Client: Which surface of the target does this nanobody cover?

The target, a putative pterin-4-alpha-carbinolamine dehydratase: MTEKLSDTARKTMLEPLFATGWEMVEGRDALKKSFNFKHFNAAFGWMTRVAMFAEKWDHHPEWFNVYNRVDVVLTTHDVGGLSTLDAKLARKMDGLAGLTGNS

The starting nanobody: QVQLVESGGGLVQAGGSLRLSCAASGFTSSPLFMGWYRQAPGKQRELVAAIFSSGRTKYADFVEGRFTISRGNAKNTVYLQMNSLSVEDTAVYYCATFLRLSPYKYKRYWGQGTQVTVSS

Predicted starting complex, target first:
Amino acid sequence: MTEKLSDTARKTMLEPLFATGWEMVEGRDALKKSFNFKHFNAAFGWMTRVAMFAEKWDHHPEWFNVYNRVDVVLTTHDVGGLSTLDAKLARKMDGLAGLTGNS
Amino acid sequence: QVQLVESGGGLVQAGGSLRLSCAASGFTSSPLFMGWYRQAPGKQRELVAAIFSSGRTKYADFVEGRFTISRGNAKNTVYLQMNSLSVEDTAVYYCATFLRLSPYKYKRYWGQGTQVTVSS
């Protein structure tokens, strides 16, 4: 059963994500981050790779893409807030962004 | 108002060392973490190292043990000791902090940056 993050889990799982550019959505227990790529193909390719993990883990992001930018929001609706699945997918999103030639 | 002032950048030969300093002021509460980020021309700003209020540290994979983040006695100063520098470390280095302004509101603050240039 997926659970909302405890206060202890928030320190260990969310604080490192804040360091890599994630933020809280104001008024929601949700994470947000904007990813910027060199061009549309890089952004869409990254989204395709993320989608494979999202489907594997049955945990899907709220996201919006325009050209080279993808705006992401992660939360777990079933628990009304952040769960370990959100932190897991956020880490995967960061890792895959380093593999798409962002830097 | 929160202010972050970086210093210690400059020109250094490959294999050399630099120590970056960040002096911070204007905090209304203790920061969740302070950290160093870098941005090379044409690349996105990326985390180098962070030190959290707990004292835990986080380093980017590319650091590979070469850099050490530490906190000064006043806790409003952070340092980045950079050893074994290579040309690929050339970038503008930014100090940053992340503050909790209220129970549900957070804000990230940036310094203006200090240039690090590594020559071969």

Consultant: It covers a helix near the target's N terminus, including Glu15, Pro16, Phe18 and Ala19, the following loop through Met24, and Asn36 on a strand. Structures and binding effects alike are computed, with no assay behind them. Numbering is sequential along each chain rather than by an antibody scheme, and every substitution is in the binder.

Client: In the starting design, Phe33 in CDR1 rests on target Phe18 and Ala19, while Arg108 in CDR3 hydrogen-bonds to the backbone of target Phe18 and Trp22. Suppose Phe33→Ile and Arg108→His were present. Would it become a poorer binder?

Consultant: Yes, it is predicted to be far poorer. No reliable bound arrangement emerges, and this trial cannot separate the two substitutions.

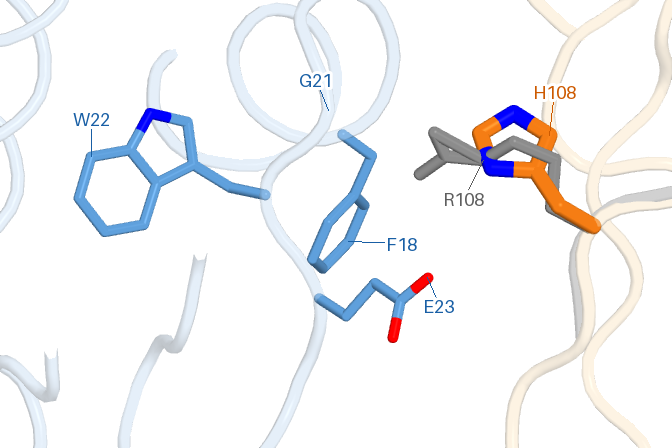
Arg108→His, overlaid on the earlier pose, with the old side chain gray, the new one orange and target Phe18, Gly21, Trp22 and Glu23 blue. The close-ups each come from a single predicted structure, whose polar contacts are dashed; the text goes by what most predictions agree on, which may be fewer bonds.

Client: If only Arg108→His went in, at that backbone-binding position, would the complex be more or less stable?

Consultant: Far less stable, by prediction, and again the binder cannot be placed with confidence. Histidine probably lacks the reach to donate hydrogen bonds as arginine does here. The starting design remains the current lead.

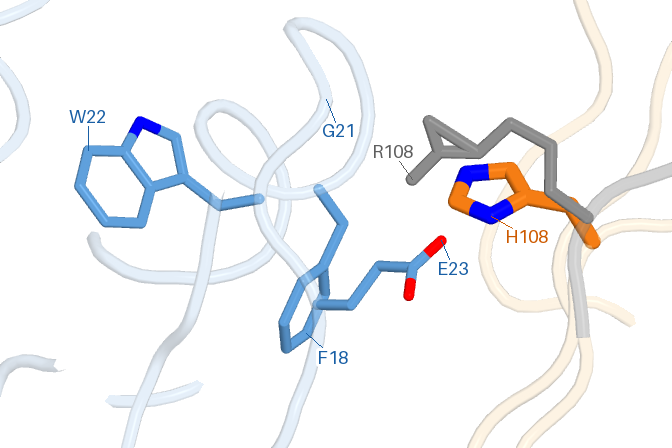
Arg108→His beside target Phe18, Gly21, Trp22 and Glu23.

Client: Phe98 in CDR3 lies against target Phe18. How does the Phe98→Leu variant compare with the current lead in affinity?

Consultant: It is predicted to outperform it and becomes the current lead. Leucine keeps the contact with target Phe18, so a smaller, more flexible hydrophobic group may fit that ring more comfortably.

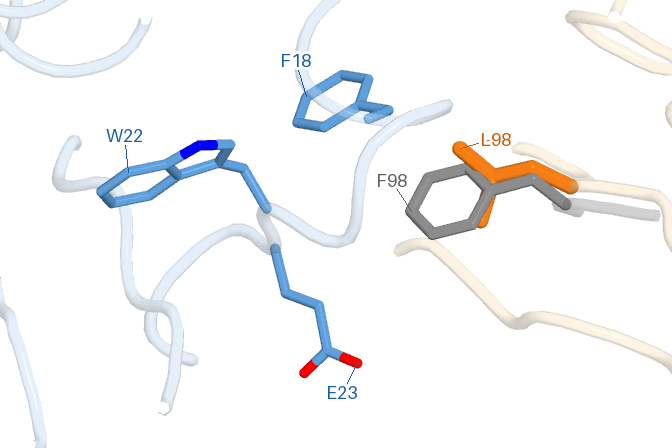
Phe98→Leu beside target Phe18, Trp22 and Glu23.

Client: Lys107 in CDR3 has no lasting contact with the target. Suppose Lys107→Arg were present. Would binding be poorer?

Consultant: No, predicted binding is about as good as before. Arginine keeps the charge and likewise finds no partner. It is not carried forward.

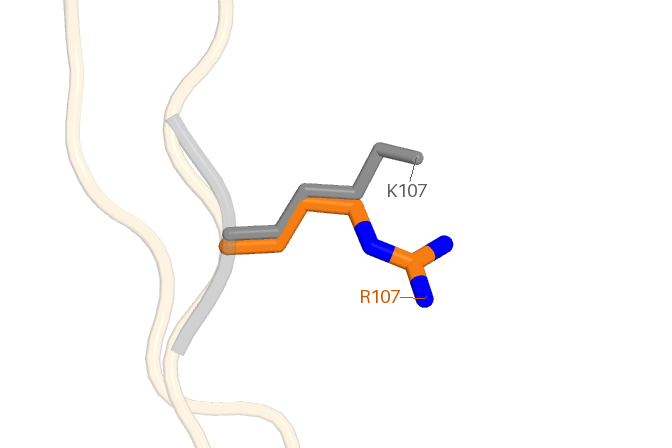
Lys107→Arg, with no target residue near enough to draw.

Client: Leu32 in CDR1 touches target Glu15 and Phe18, and Phe52 in CDR2 covers target Glu15, Pro16 and Ala19. Arg108 now adds a salt bridge with target Glu23 to its backbone bonds. With Leu32→Phe, Phe52→Asn and Arg108→Leu, would the complex be more or less stable?

Consultant: Much less stable, the prediction says, with no trustworthy binding position. Leucine's side chain offers neither hydrogen bonds nor charge at 108, which could be enough, though the other substitutions may contribute.

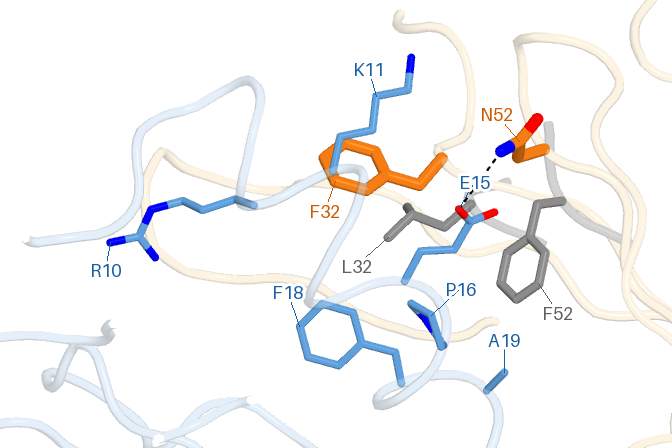
Leu32→Phe and Phe52→Asn near target Lys11, Glu15, Pro16, Phe18 and Ala19.

Client: How does Arg108→Asn, at the position linking the target's backbone and Glu23, compare with the current lead?

Consultant: Its predicted affinity falls far short. Asn108 makes no persistent contact. Polarity alone seems insufficient when the side chain is short and uncharged.

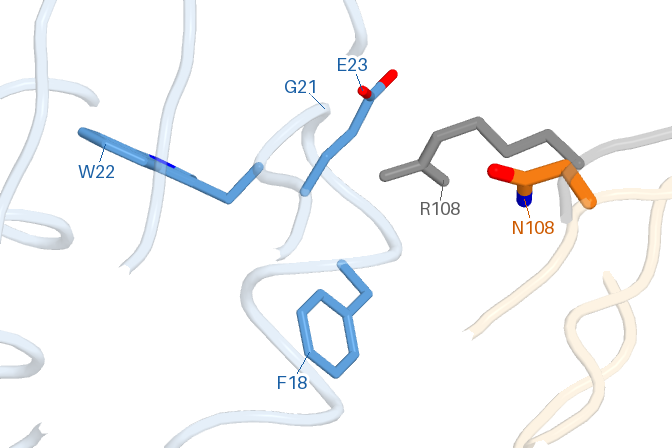
Arg108→Asn beside target Phe18, Gly21, Trp22 and Glu23.

Client: Leu32 meets target Glu15 and Phe18, while Lys58 in CDR2 only grazes target Pro16 and Thr20. Suppose Leu32→Ile and Lys58→Gln were present. Would this be a poorer binder?

Consultant: No, a better one by prediction, and both enter the current lead. Gln58 rests on target Pro16 and hydrogen-bonds to its backbone. Ile32 keeps only target Glu15, and binder Phe52 loses target Ala19. The new hydrogen bond plausibly helps, but neither substitution is isolated.

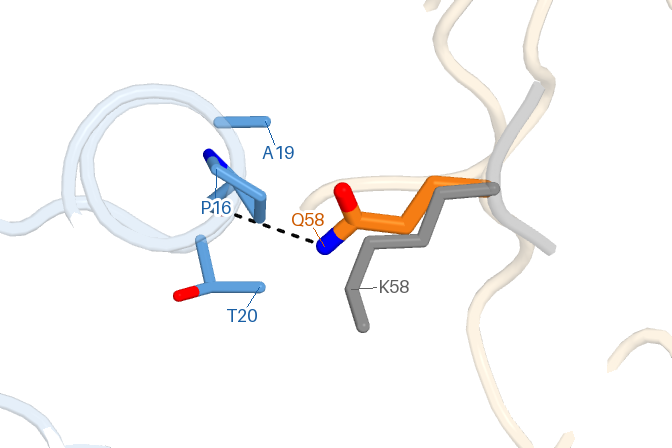
Lys58→Gln beside target Pro16, Ala19 and Thr20.

Client: Arg56 in CDR2 has no steady partner, and Leu98 sits against target Phe18. If Arg56→Leu and Leu98→Phe went in, would the complex be more or less stable?

Consultant: It is computed to be far less stable. Leu56 stays unengaged, Phe98 touches target Phe18, and binder Arg100 gains a salt bridge to target Glu15, so the contacts do not explain the drop. Undoing the earlier gain at 98 probably contributes, and losing Arg56 may too.

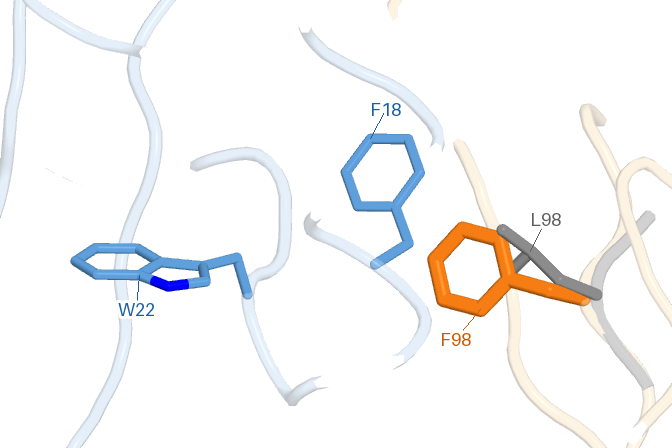
Leu98→Phe beside target Phe18 and Trp22.

Client: Arg108 still bonds to target Phe18, Trp22 and Glu23. I would like to know how Arg108→Val compares with the current lead.

Consultant: It falls short in predicted affinity. Val108 holds nothing steadily, although binder Tyr104 picks up target Asp29. A short nonpolar side chain presumably cannot replace arginine's polar links.

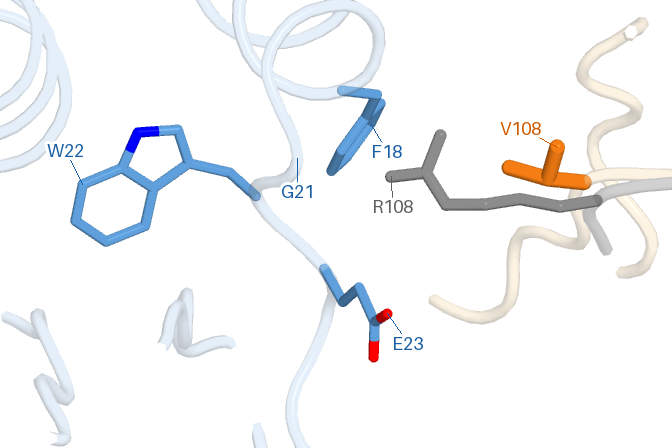
Arg108→Val beside target Phe18, Gly21, Trp22 and Glu23.

Client: Phe33 covers target Phe18 and Ala19, whereas Ser54 in CDR2 and Lys105 in CDR3 lack regular contacts. Suppose Phe33→Leu, Ser54→Asp and Lys105→Ile were present. Would binding be poorer?

Consultant: No, it is expected to be better, and all three join the current lead. Leu33 keeps both partners, Asp54 lies against target Lys11, and Ile105 stays unengaged. Binder Phe52 loses target Pro16. An acid near lysine may help, though no salt bridge is modelled and the credit cannot be divided.

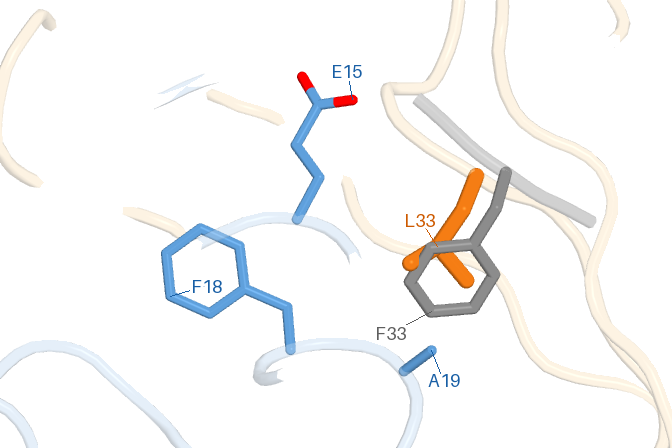
Phe33→Leu beside target Glu15, Phe18 and Ala19.

Client: Phe52 now rests on target Glu15, and Asp54 on target Lys11. If Phe52→Ile and Asp54→Gly went in, would the complex be more or less stable?

Consultant: Less stable, as modelled. Ile52 touches target Pro16 instead, and Gly54 loses target Lys11. Binder Ser53 gains a hydrogen bond to target Glu15, apparently too little to compensate.

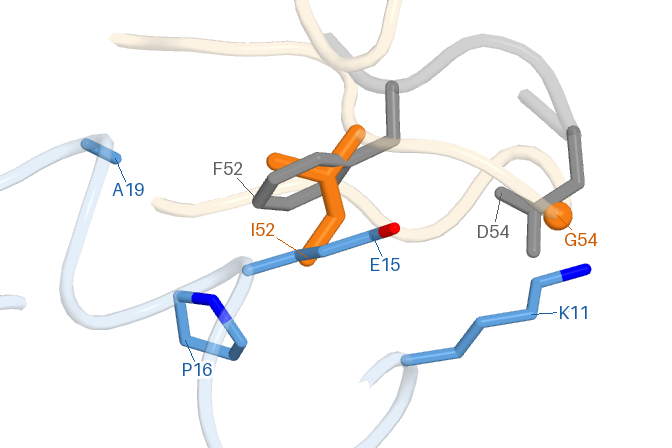
Phe52→Ile and Asp54→Gly near target Lys11, Glu15, Pro16 and Ala19.

Client: With Phe52 on target Glu15 and Gln58 bonded to target Pro16, how does a variant carrying Phe52→Ala and Gln58→Tyr compare with the current lead?

Consultant: Its computed affinity falls far short, and the binder shifts position. Ala52 has no stable contact, and Tyr58 meets target Ala19 and Gly101. New contacts form elsewhere, but the binder's framework loses its holds, Tyr37 and Leu47 on target Ala19 and Gln44 on target Asn36, through broken hydrogen bonds or lost packing. Removing one ring while adding another may reshape the binding face too much.

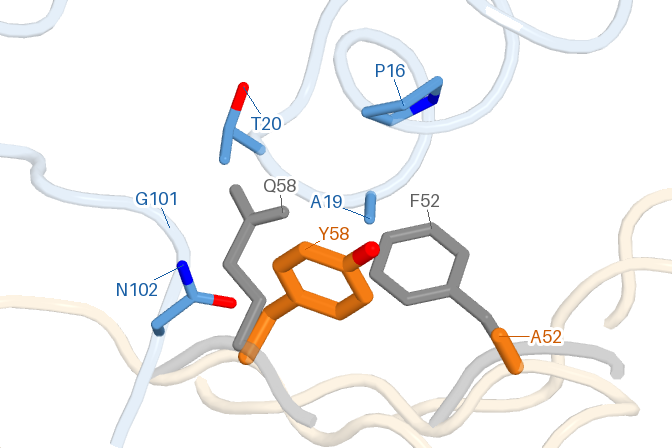
Gln58→Tyr and Phe52→Ala, with the old binder overlaid on the new pose, near target Pro16, Ala19, Thr20, Gly101 and Asn102.

Client: Leu101 in CDR3 has no consistent target partner. Suppose Leu101→Tyr were present. Would this be a poorer binder?

Consultant: No, it is predicted to be about as good, and the current lead stays. Tyr101 finds no partner either, which may explain the tolerance, although binder Tyr104 settles against target Met24.

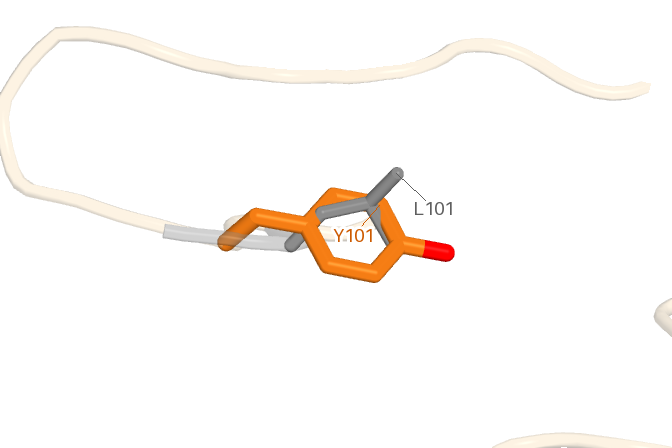
Leu101→Tyr, with no target residue close enough to show.

Client: Leu33 touches target Phe18 and Ala19, while Ser29 in CDR1 and Arg100 in CDR3 hold nothing steadily. With Ser29→Ile, Leu33→Phe and Arg100→Lys, would the complex be more or less stable?

Consultant: About equally stable in the prediction, so none is kept. Phe33 has the same partners, and Ile29 and Lys100 remain unengaged. Position 33 seems to accept either hydrophobic side chain.

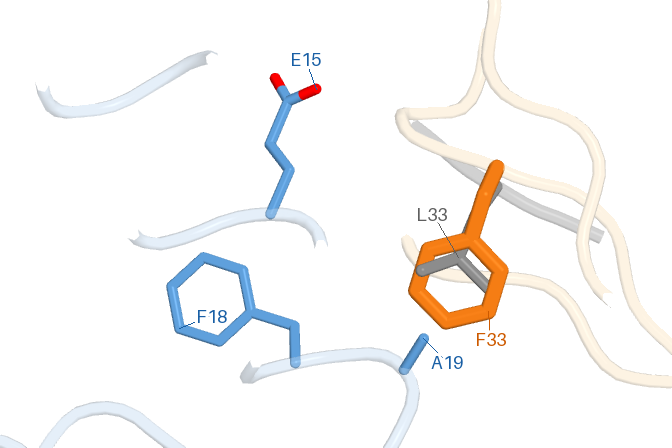
Leu33→Phe beside target Glu15, Phe18 and Ala19.

Client: How does Phe52→Arg, replacing the ring against target Glu15, compare with the current lead?

Consultant: It falls far short in predicted affinity. Arg52 touches target Glu15 without forming a salt bridge. Binder Arg100 pairs with target Asp7, but Gln44 loses its hydrogen bond to target Asn36 and Arg108 its bridge to target Glu23. The ring's shape may matter more here than an opposite charge.

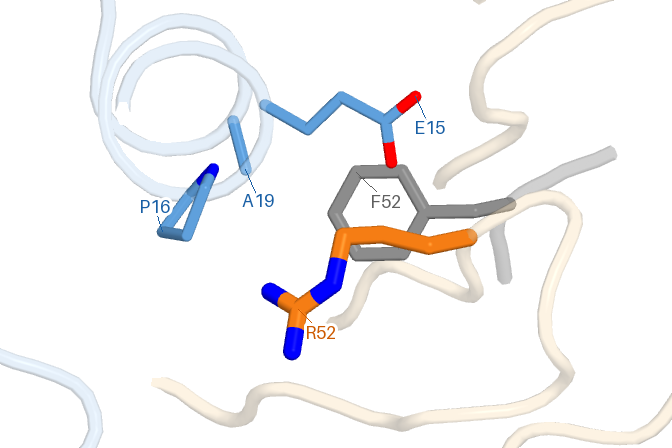
Phe52→Arg beside target Glu15, Pro16 and Ala19.

Client: Arg56 skims target Lys11, Thr12 and Glu15, Tyr106 in CDR3 lies on target Phe18 and Met24, and Arg108 bonds to target Phe18, Trp22 and Glu23. Suppose Arg56→Gly, Tyr106→Phe and Arg108→Thr were present. Would binding be poorer?

Consultant: Yes, far poorer by prediction, with no dependable placement on the target. Losing Arg108 is the likeliest cause, given the earlier trials, so little can be concluded about the other two.

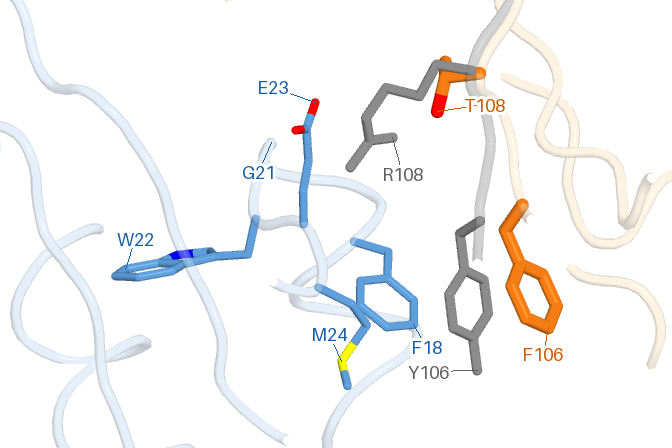
Tyr106→Phe and Arg108→Thr, overlaid on the earlier pose, near target Phe18, Gly21, Trp22, Glu23 and Met24.

Client: Ile32 and Phe52 both lean on target Glu15, and Tyr104 in CDR3 brushes target Met24. If Ile32→Asp, Phe52→Pro and Tyr104→Leu went in, would the complex be more or less stable?

Consultant: It is expected to be far less stable. Asp32 puts a negative charge near target Glu15, which Pro52 scarcely reaches, while Leu104 meets target Met24 and Asp29. Binder Ser53 and Arg100 gain bonds to target Glu15 and Asp7, respectively, but the hydrogen bond to target Asn36 and the bridge to target Glu23 disappear. Repulsion and the missing ring at 52 are both plausible causes.

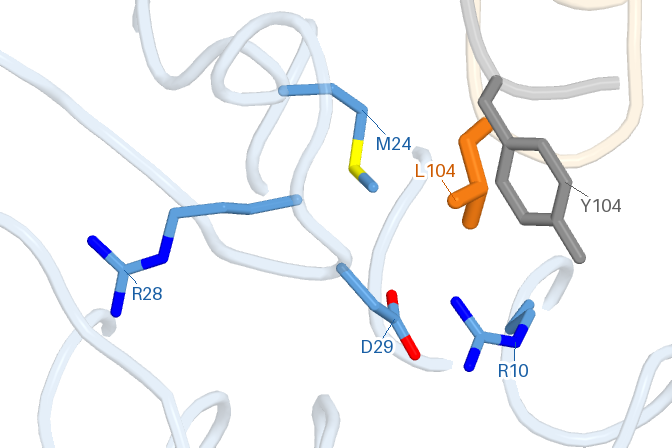
Tyr104→Leu near target Arg10, Met24, Arg28 and Asp29.

Client: Which design is best overall?

Consultant: The one carrying Leu32→Ile, Phe33→Leu, Ser54→Asp, Lys58→Gln, Phe98→Leu and Lys105→Ile. It is predicted to bind far better than the start, with a confidently modelled interface.

Its sequence: QVQLVESGGGLVQAGGSLRLSCAASGFTSSPILMGWYRQAPGKQRELVAAIFSDGRTQYADFVEGRFTISRGNAKNTVYLQMNSLSVEDTAVYYCATLLRLSPYIYKRYWGQGTQVTVSS

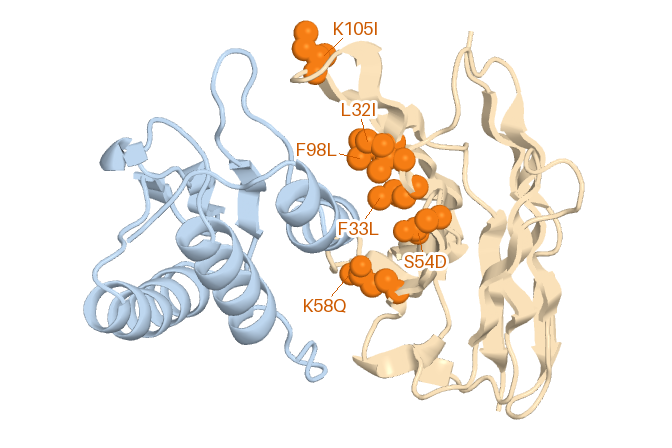
The whole final complex, with the target pale blue, the binder pale orange and side chains that differ from the start as orange spheres.

Client: What does this target want from a binder?

Consultant: The predictions most clearly favor arginine at binder position 108, reaching the backbone of target Phe18 and Trp22 and the charge of target Glu23. Around target Phe18 they favor hydrophobic packing, with leucine over phenylalanine at 98, apparently either at 33, and Tyr106 alongside. Against target Glu15 they favor nonpolar contact from Ile32 and Phe52. Gln58 bonding to target Pro16 and Asp54 beside target Lys11 also look useful, though their evidence, like that for Ile32, comes from combined substitutions.

The favored pose keeps framework Tyr37 and Leu47 on target Ala19 and Gln44 on target Asn36, though none is varied here. Substitutions at unengaged positions 101 and 107 change little. The predictions argue against replacing Arg108 or Phe52 and, more tentatively, against an acid at 32 or a bulky ring at 58.